Designing an antibody against an archaeal NAC domain

A glutamine, whose amide can both donate and accept hydrogen bonds, sits on a strand of the target, the NAC-A/B domain of the nascent polypeptide-associated complex protein from Methanosarcina mazei.

Target sequence: GMNPAKMKQMMKQMGIDVKELKDVEEVVIKTADSNIVIENANVTIMTVQGSETYQIVGDVKEVPKSLEI

Starting antibody Fv: VH: QVQLVQSGAEVKKPGASVKVSCKASGYTFTDYNMHWVRQAPGQGLEWMGYIRPDSGRAKYAQNFQDRVTMTRDTSISTAYMELSRLRSDDTAVYYCAREPEDPVFGQLDYWGQGTTVTVSS VL: DIVMSQSPSSLSASVGDRVTITCKSSQSILNILIALNYLAWYQQKPGKSPKLLIYWASLRASGVPDRFSGSGSGTDFTLTISSLQPEDFATYYCQQKLTPVTFGQGTKLEIK

Predicted starting complex, target first:
Amino acid sequence: GMNPAKMKQMMKQMGIDVKELKDVEEVVIKTADSNIVIENANVTIMTVQGSETYQIVGDVKEVPKSLEI
Amino acid sequence: QVQLVQSGAEVKKPGASVKVSCKASGYTFTDYNMHWVRQAPGQGLEWMGYIRPDSGRAKYAQNFQDRVTMTRDTSISTAYMELSRLRSDDTAVYYCAREPEDPVFGQLDYWGQGTTVTVSS
Amino acid sequence: DIVMSQSPSSLSASVGDRVTITCKSSQSILNILIALNYLAWYQQKPGKSPKLLIYWASLRASGVPDRFSGSGSGTDFTLTISSLQPEDFATYYCQQKLTPVTFGQGTKLEIK
């Protein structure tokens, strides 16, 4: 298969930008019924023509809102 | 050429503090995060944390959270690591190491020569 | 924390031998979005600083001879030296960076 470095270079040439956020402490995704809390998160952002896609890896915990005080 | 030059060897007593310096040259100091890694005699590499030289913000490994302080002086392109309340098991060689400008690469591409810290009673 | 386990802890080999060192992570270190494994290999000789050999599991750093190769994905990784040279006797470390940095315990490669 294609060399990973060449693939990343080709993506950049096609207008695909990849960025990793530094110093992320946590990510909170708020939904109607619960909060998804991701600690020690690694967040990667891929941008294609202004559209951003986020990959989040970390310690995931779901907290129902009925249990929040 | 990228160079990281560390301060000289230190001999300390238990309970003291040590501050190790790492002077960078050959690149824009504020663009690259600086990591600190130590190695006890005959042992492997242990990550201690990093500092962002642009902001001065640092992230520490859990084991060192309450004893380590990482700082920098951007006017002289120098990073510092201070370890307090030294114990005999803090005897190690302490390295500074640079992360590439783009954090997606994730490796430590240049290392200082190491600073030996000996903690003896 | 992601634990990096290397094997063997040490080995003896002769000049010209093919050597394989393995590194296993406690969880996947593949960044699926960009298809890259956040794994690096370092070489350290006695009394010297570590030197970067391999990043992204399989790419050689600048100036690293092509007898060094890395492979693997997810949790299982291998460093291979295809024909040992006298200067290759050293300790080798793997490192992950998907979460806060952790290193393997090291593999000491000695002359037989």
């Amino acid at each position: 298969g294609m060399n990973p470095a060449k693939m990343k270079q080709m993506m950049k040439q096609m207008g695909i930008d990849v960025k990793e956020l530094k110093d992320v402490e946590e990510v909170v995704i708020k939904t109607a019924d619960s909060n998804i809390v991701i600690e020690n998160a690694n967040v990667t952002i891929m941008t294609v023509q202004g559209s951003e896609t986020y990959q989040i890896v970390g310690d995931v915990k779901e907290v129902p809102k009925s249990l929040e005080i | 050429q990228v160079q990281l030059v560390q301060s000289g060897a230190e001999v300390k007593k238990p309970g003291a503090s040590v501050k190790v310096s790492c002077k960078a040259s050959g690149y824009t100091f504020t663009d690259y995060n600086m990591h600190w890694v130590r190695q006890a005699p005959g042992q492997g590499l242990e990550w201690m944390g990093y500092i962002r030289p642009d902001s001065g913000r640092a992230k520490y490994a859990q084991n060192f959270q309450d004893r380590v302080t990482m700082t920098r002086d951007t006017s002289i392109s120098t990073a510092y690591m201070e370890l307090s309340r030294l114990r005999s098991d803090d005897t190690a060689v302490y390295y500074c190491a640079r992360e590439p400008e783009d954090p997606v690469f994730g490796q430590l591409d240049y290392w200082g020569q190491g600073t030996t810290v000996t903690v003896s009673s | 924390d992601i634990v990096m386990s290397q094997s063997p802890s040490s080995l003896s080999a002769s000049v010209g031998d093919r050597v394989t060192i393995t590194c296993k992570s406690s969880q996947s270190i593949l960044n699926i979005l960009i298809a890259l494994n956040y794994l690096a290999w370092y070489q350290q000789k006695p009394g010297k600083s570590p030197k970067l050999l391999i990043y992204w599991a399989s790419l050689r750093a600048s100036g690293v001879p092509d007898r060094f190769s890395g492979s693997g994905s997810g949790t299982d990784f291998t460093l291979t030296i295809s024909s040992l040279q006298p200067e290759d006797f050293a300790t080798y470390y793997c490192q992950q960076k998907l979460t806060p940095v952790t290193f393997g315990q090291g593999t000491k490669l000695e002359i037989k």

All structures and outcomes here are computed predictions, untested by experiment. Antibody residues are marked HC (heavy chain) or LC (light chain), and unmarked residues belong to the target. Numbering is sequential along each chain. Each variant is made from, and compared with, the best design so far, called the incumbent.

What follows from HC Tyr50→Arg, LC Asn31→Tyr, LC Trp56→Val and LC Leu98→His?

Prediction: Binding is expected to be reduced. The changes span four loops, but neither the start nor this variant can be placed reliably on the target, so contacts offer no explanation.

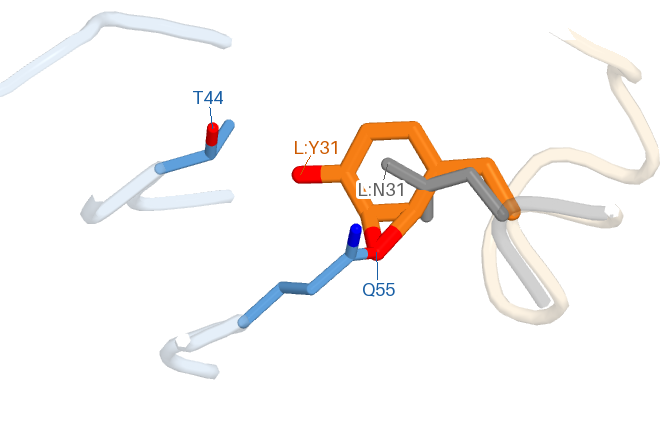
LC Asn31→Tyr near Thr44 and Gln55, with the old binder overlaid on the new pose, the old side chain gray, the new orange and target residues blue. Here and below, any dashes link polar atoms that lie close in one sampled model; the text follows the consensus of the predictions, so the two can differ.

How do HC Tyr50→Lys, HC Glu99→Ser, LC Asn31→Ser and LC Leu98→His fare?

Prediction: They are predicted to be neutral. Adding a base and removing an acid leaves the binding geometry unresolved, and the start remains the incumbent.

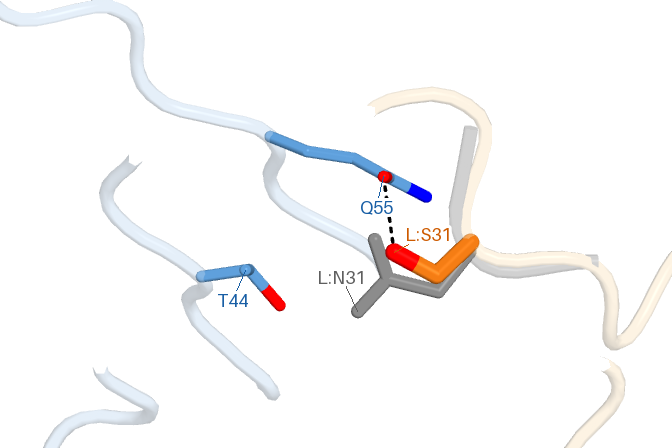
LC Asn31→Ser near Thr44 and Gln55, with the old binder overlaid on the new pose.

What about LC Ser58→Phe in CDR-L2 with LC Leu98→Asp in CDR-L3?

Prediction: Predicted affinity falls. There is still no dependable pose from which to read a cause.

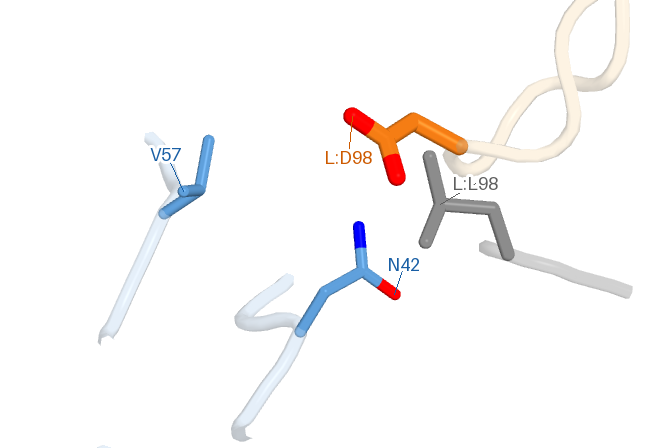
LC Leu98→Asp beside Asn42 and Val57.

What happens with HC Asn33→Tyr, LC Leu33→Tyr and LC Lys97→Tyr?

Prediction: Predicted affinity rises, and this variant becomes the incumbent. A credible pose emerges, in which LC Tyr33 of CDR-L1 lies across Thr44, Met46, Thr53, Tyr54 and Gln55, hydrogen bonding to Thr53 and the Tyr54 backbone. HC Tyr33 of CDR-H1 bonds to Asp23, while LC Tyr97 makes no lasting contact. Tyrosine's ring and hydroxyl plausibly suit these partly polar surfaces, but no single change can be credited.

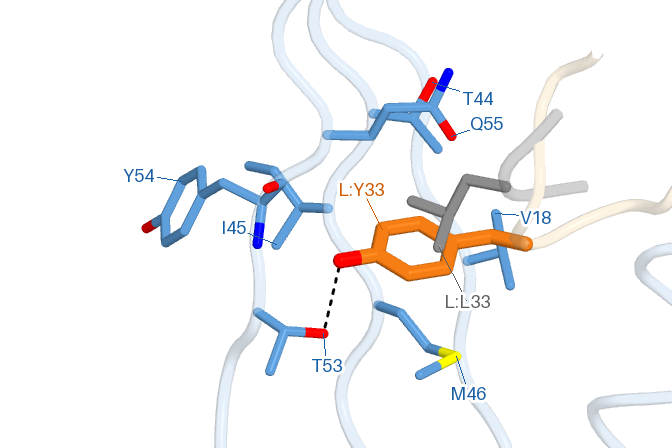
LC Leu33→Tyr among Thr44, Met46, Thr53, Tyr54 and Gln55.

What if the reversions HC Tyr33→Asn and LC Tyr33→Leu accompany LC Ile32→Asp and LC Thr99→Gly?

Prediction: Predicted binding is probably reduced. HC Asn33 keeps a bond to Asp23, but LC Leu33 covers less of the strands, LC Asp32 loses the backbone bond to Gln55, and LC Gly99 gives up Val57. Any of these losses could contribute.

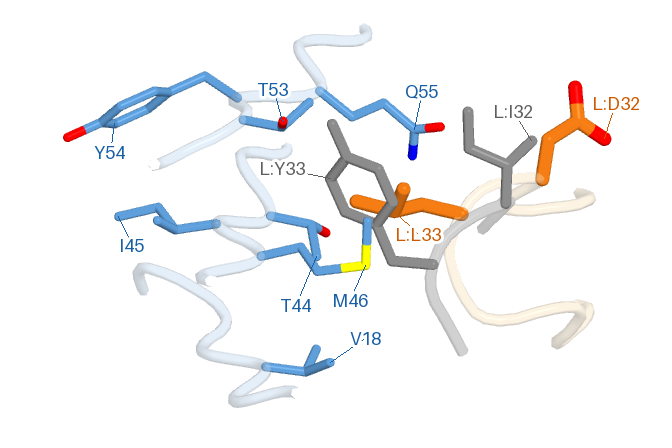
LC Tyr33→Leu and LC Ile32→Asp near Thr44, Met46 and Gln55.

What comes of HC Pro103→Trp, HC Val104→Leu, LC Leu59→Phe and LC Thr99→Gly?

Prediction: Predicted binding is essentially unchanged, so the incumbent stays. HC Trp103 in CDR-H3 reaches Pro4, Lys8 and Val18, and LC Phe59 rests on Met2, Asn3 and Pro4. Lost contacts at Val57 and Asn40 may cancel the gains.

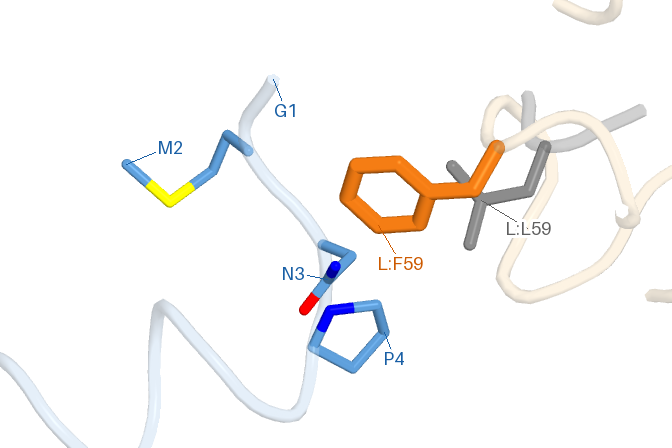
LC Leu59→Phe beside Gly1, Met2, Asn3 and Pro4.

How does a variant with HC Val104→Ile, LC Tyr33→Leu and LC Leu98→Ile compare?

Prediction: The set is predicted to be harmless, but is not kept. LC Ile98 preserves the contacts with Asn42 and Val57, and HC Ile104 trades Lys22 for Lys8 and Glu20. LC Leu33 covers most of the tyrosine's patch, suggesting that the tyrosine's hydrogen bonds are dispensable.

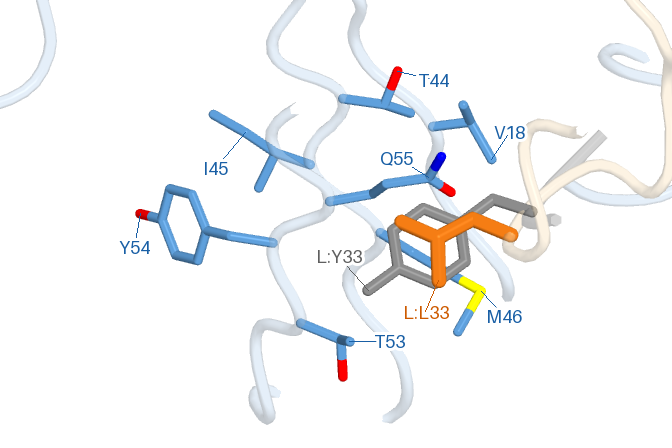
LC Tyr33→Leu near Thr44, Met46, Thr53 and Gln55.

What do HC Glu99→Gly, LC Ile32→Asp, LC Tyr33→Leu and LC Leu98→Phe do together?

Prediction: Predicted affinity falls sharply. The antibody no longer settles into a reliable pose. The three LC positions previously held strand residues including Gln55, Asn42 and Val57, so an acid and a bulkier ring may disturb that fit, though the cause is not isolated.

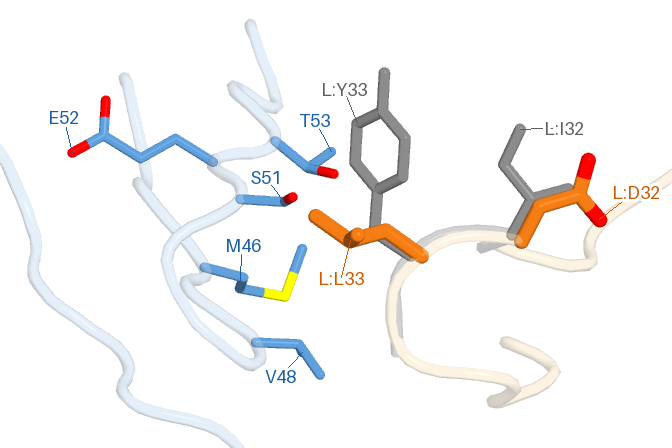
LC Tyr33→Leu and LC Ile32→Asp near Met46, Val48 and Thr53, with the old binder overlaid on the new pose.

What is the effect of HC Arg57→Asn, LC Asn31→Ser, LC Ile34→Leu and LC Thr99→Tyr?

Prediction: The combination is predicted to be deleterious. The pose shifts, and both the HC Arg57 salt bridge to Glu25 and the LC Asn31 hydrogen bond to Thr44 disappear. New contacts from LC Leu34 to Lys8 and from LC Tyr99 to Asn40 and Asn42 apparently do not compensate.

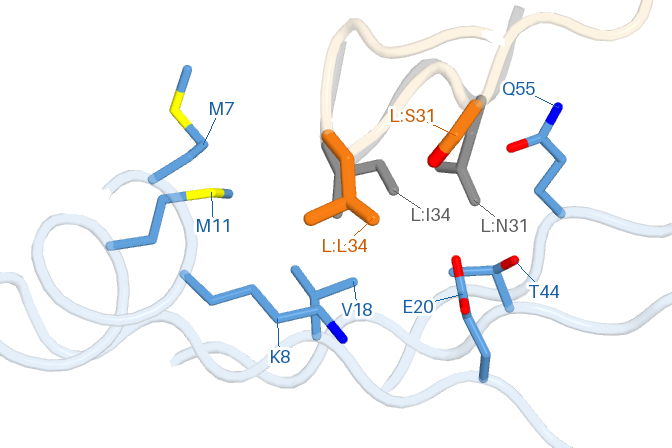
LC Ile34→Leu and LC Asn31→Ser near Lys8, Val18, Thr44 and Gln55.

What if LC Pro100→Leu joins HC Val104→Ile, LC Tyr33→Leu and LC Leu98→Ile?

Prediction: Predicted binding is slightly improved, and all four changes carry forward. The other three were neutral together, which points to LC Leu100 in this setting. It touches Asn40 just as proline did, so the contacts leave the small gain unexplained.

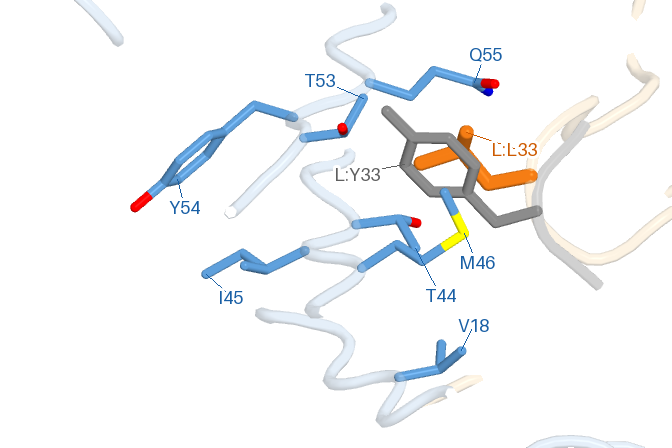
LC Tyr33→Leu beside Thr44, Met46 and Gln55.

How do HC Glu99→Gly, HC Pro103→Asp and LC Leu100→Gly fare?

Prediction: They are predicted to be neutral, and the incumbent stands. HC Glu99 now pairs with Lys22 in the incumbent, and the two glycines remove that salt bridge and the leucine's contact with Asn40. HC Asp103 bridges to Lys8 but sits near the like-charged Glu20. The gains and losses seem to balance.

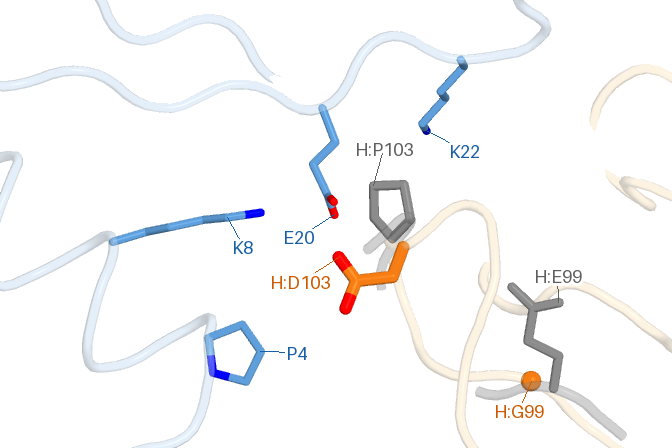
HC Pro103→Asp and HC Glu99→Gly near Lys8, Glu20 and Lys22.

What follows from HC Tyr33→Gly with LC Ile34→Leu?

Prediction: The pair is predicted to be beneficial and enters the incumbent. Glycine gives up the tyrosine's contacts with Lys22 and Asp23. LC Leu34 meets Lys8, Val18 and Glu20, where isoleucine met only Val18, and the LC Leu30 backbone gains a bond to Gln55. CDR-L1 may be seated better, although the same leucine appeared in an earlier losing variant and cannot take sole credit.

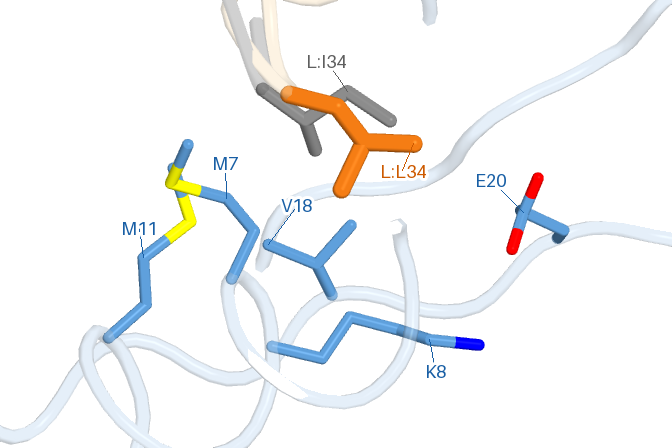
LC Ile34→Leu among Lys8, Val18 and Glu20.

What happens with HC Lys59→Gln, HC Asp102→Trp and HC Phe105→Ile?

Prediction: Predicted binding is greatly reduced. The lysine's hydrogen bond to Asn40, the aspartate's salt bridge to Lys22 and the phenylalanine's packing against Pro4 and Glu20 vanish together. HC Trp102 finds Pro4, Ala5 and Glu20, but this appears a poor substitute.

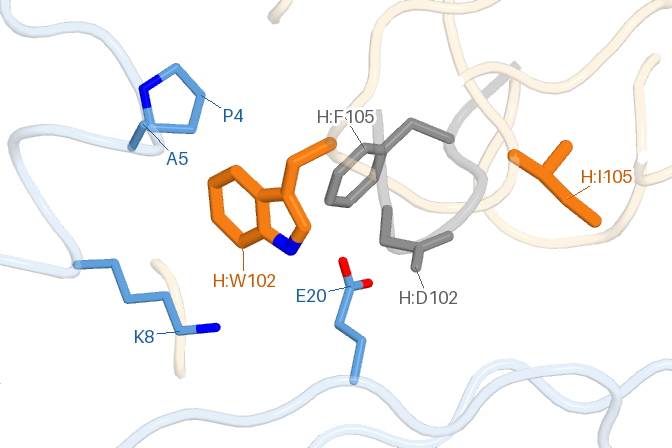
HC Asp102→Trp and HC Phe105→Ile near Pro4, Ala5 and Glu20, with the old binder overlaid on the new pose.

What about LC Thr99→Ser and LC Leu100→Ser in CDR-L3?

Prediction: The pair is predicted to be harmless, though it is not adopted. LC Ser99 bonds to the Asn40 backbone, where threonine only grazed the target, and LC Ser100 still touches Asn40. This loop contact seems to accept small polar side chains.

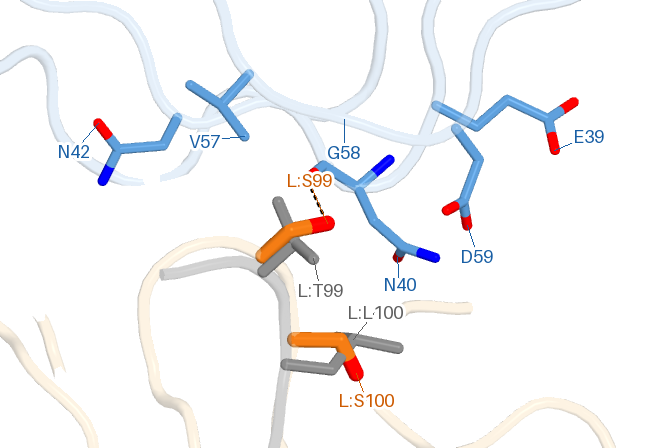
LC Thr99→Ser and LC Leu100→Ser near Asn40, Asn42 and Val57.

What comes of HC Tyr50→Arg, LC Leu30→Asn, LC Leu36→Tyr and LC Trp56→Ile?

Prediction: Predicted affinity falls. HC Arg50 gains a salt bridge to Asp23 and LC Tyr36 bonds to the Pro4 backbone, but LC positions 36 and 56 both lose Asn3, and LC Ile32 stops packing against Gln55. The lost packing may outweigh the new polar contacts.

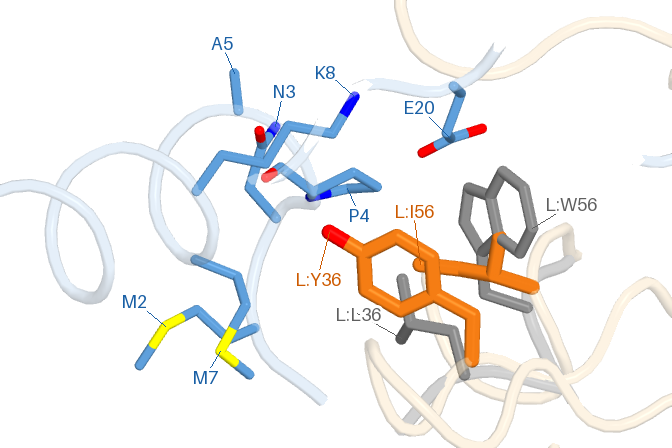
LC Leu36→Tyr and LC Trp56→Ile beside Asn3, Pro4 and Met7.

How does the design respond to LC Ile32→Lys, LC Leu34→Lys and LC Ala35→Leu?

Prediction: Predicted binding is about the same, and the incumbent stays. LC Lys32 keeps the backbone bond to Gln55, and LC Leu35 reaches Met11. LC Lys34 lies against Val18 while pairing with Glu20, so its long carbon chain may partly stand in for leucine.

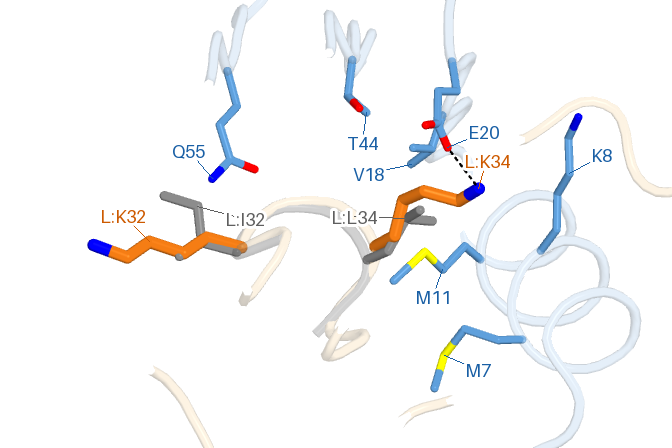
LC Leu34→Lys and LC Ile32→Lys near Val18, Glu20 and Gln55.

What do HC Phe105→Asn and LC Leu33→Glu do together?

Prediction: They are predicted to be harmful. LC Glu33 adds hydrogen bonds to Met46, Thr53 and Gln55, while HC Asn105 loses the ring's contacts with Pro4 and Glu20. That loss, or the cost of partly burying a charge, could be responsible.

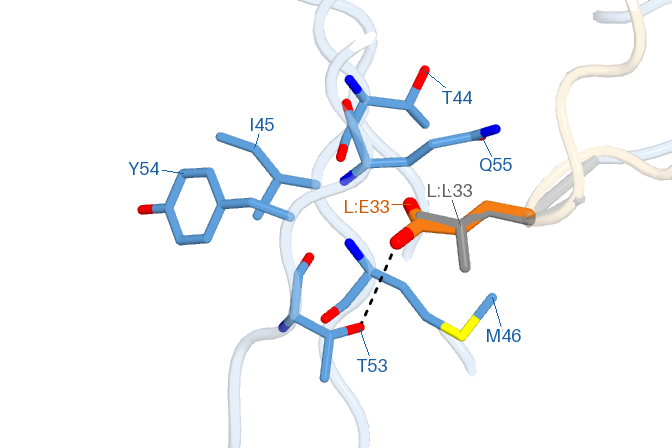
LC Leu33→Glu among Thr44, Met46, Thr53 and Gln55.

What is the effect of HC Pro103→His, LC Asn31→Gln, LC Ile32→His and LC Leu34→Ile?

Prediction: Predicted binding is reduced. The bonds to Thr44 and Gln55 survive, and HC His103 gains one to Glu20. LC Ile34 keeps Val18 but exchanges Lys8 and Glu20 for Met7 and Met11. This fits a preference for leucine over isoleucine there, without proving it.

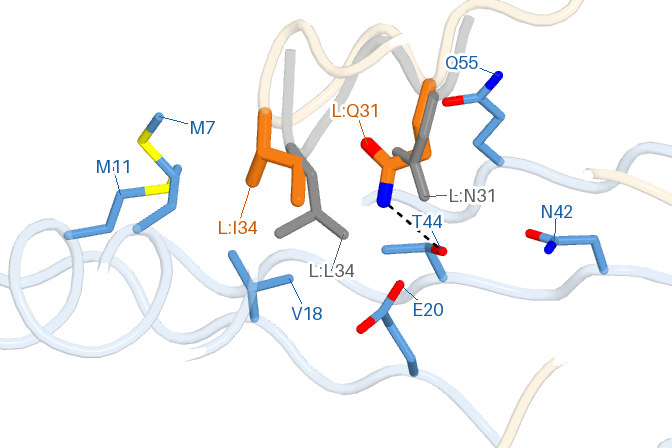
LC Leu34→Ile and LC Asn31→Gln near Met7, Met11, Val18 and Thr44.

The best design overall is the incumbent established by HC Tyr33→Gly and LC Ile34→Leu. It differs from the start by HC Asn33→Gly, HC Val104→Ile, LC Ile34→Leu, LC Lys97→Tyr, LC Leu98→Ile and LC Pro100→Leu. Its predicted binding is far better than the start's, and its interface is modelled with moderate confidence.

Final sequence: VH: QVQLVQSGAEVKKPGASVKVSCKASGYTFTDYGMHWVRQAPGQGLEWMGYIRPDSGRAKYAQNFQDRVTMTRDTSISTAYMELSRLRSDDTAVYYCAREPEDPIFGQLDYWGQGTTVTVSS VL: DIVMSQSPSSLSASVGDRVTITCKSSQSILNILLALNYLAWYQQKPGKSPKLLIYWASLRASGVPDRFSGSGSGTDFTLTISSLQPEDFATYYCQQYITLVTFGQGTKLEIK

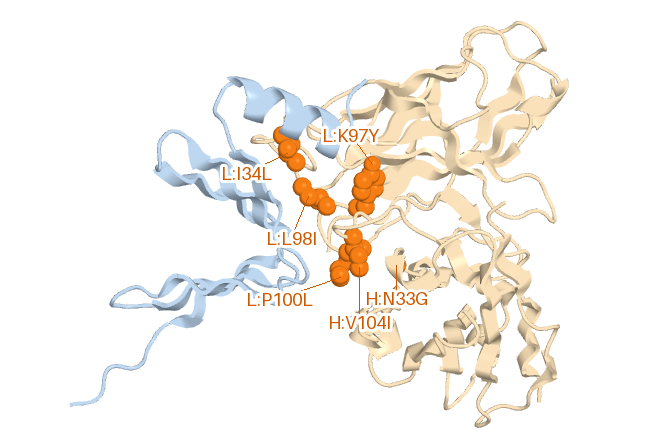
The final complex, with the target pale blue, the binder pale orange and side chains that differ from the start as orange spheres.

Against this target, the predictions favor an interface centered on CDR-L1. The backbones of LC Leu30 and LC Ile32 bond to Gln55, and LC Asn31 bonds to Thr44. Leucine or tyrosine at LC position 33 covers Thr44 and Met46, while leucine or perhaps lysine at LC position 34 spans Val18 and Glu20. Around this core they favor leucine or isoleucine at LC position 98 against Asn42 and Val57, LC Leu36 and LC Trp56 against Asn3 and Pro4, an aromatic HC Phe105 on Pro4 and Glu20, an acidic HC Asp102 facing Lys22, and HC Lys59 bonded to Asn40. LC positions 99 and 100 tolerate small residues.

The predictions disfavor replacing HC Phe105, shedding several HC contacts at once, placing arginine at HC position 50, and placing acids at LC positions 32, 33 or 98. Each of these changes came with others, so the individual preferences remain inferences.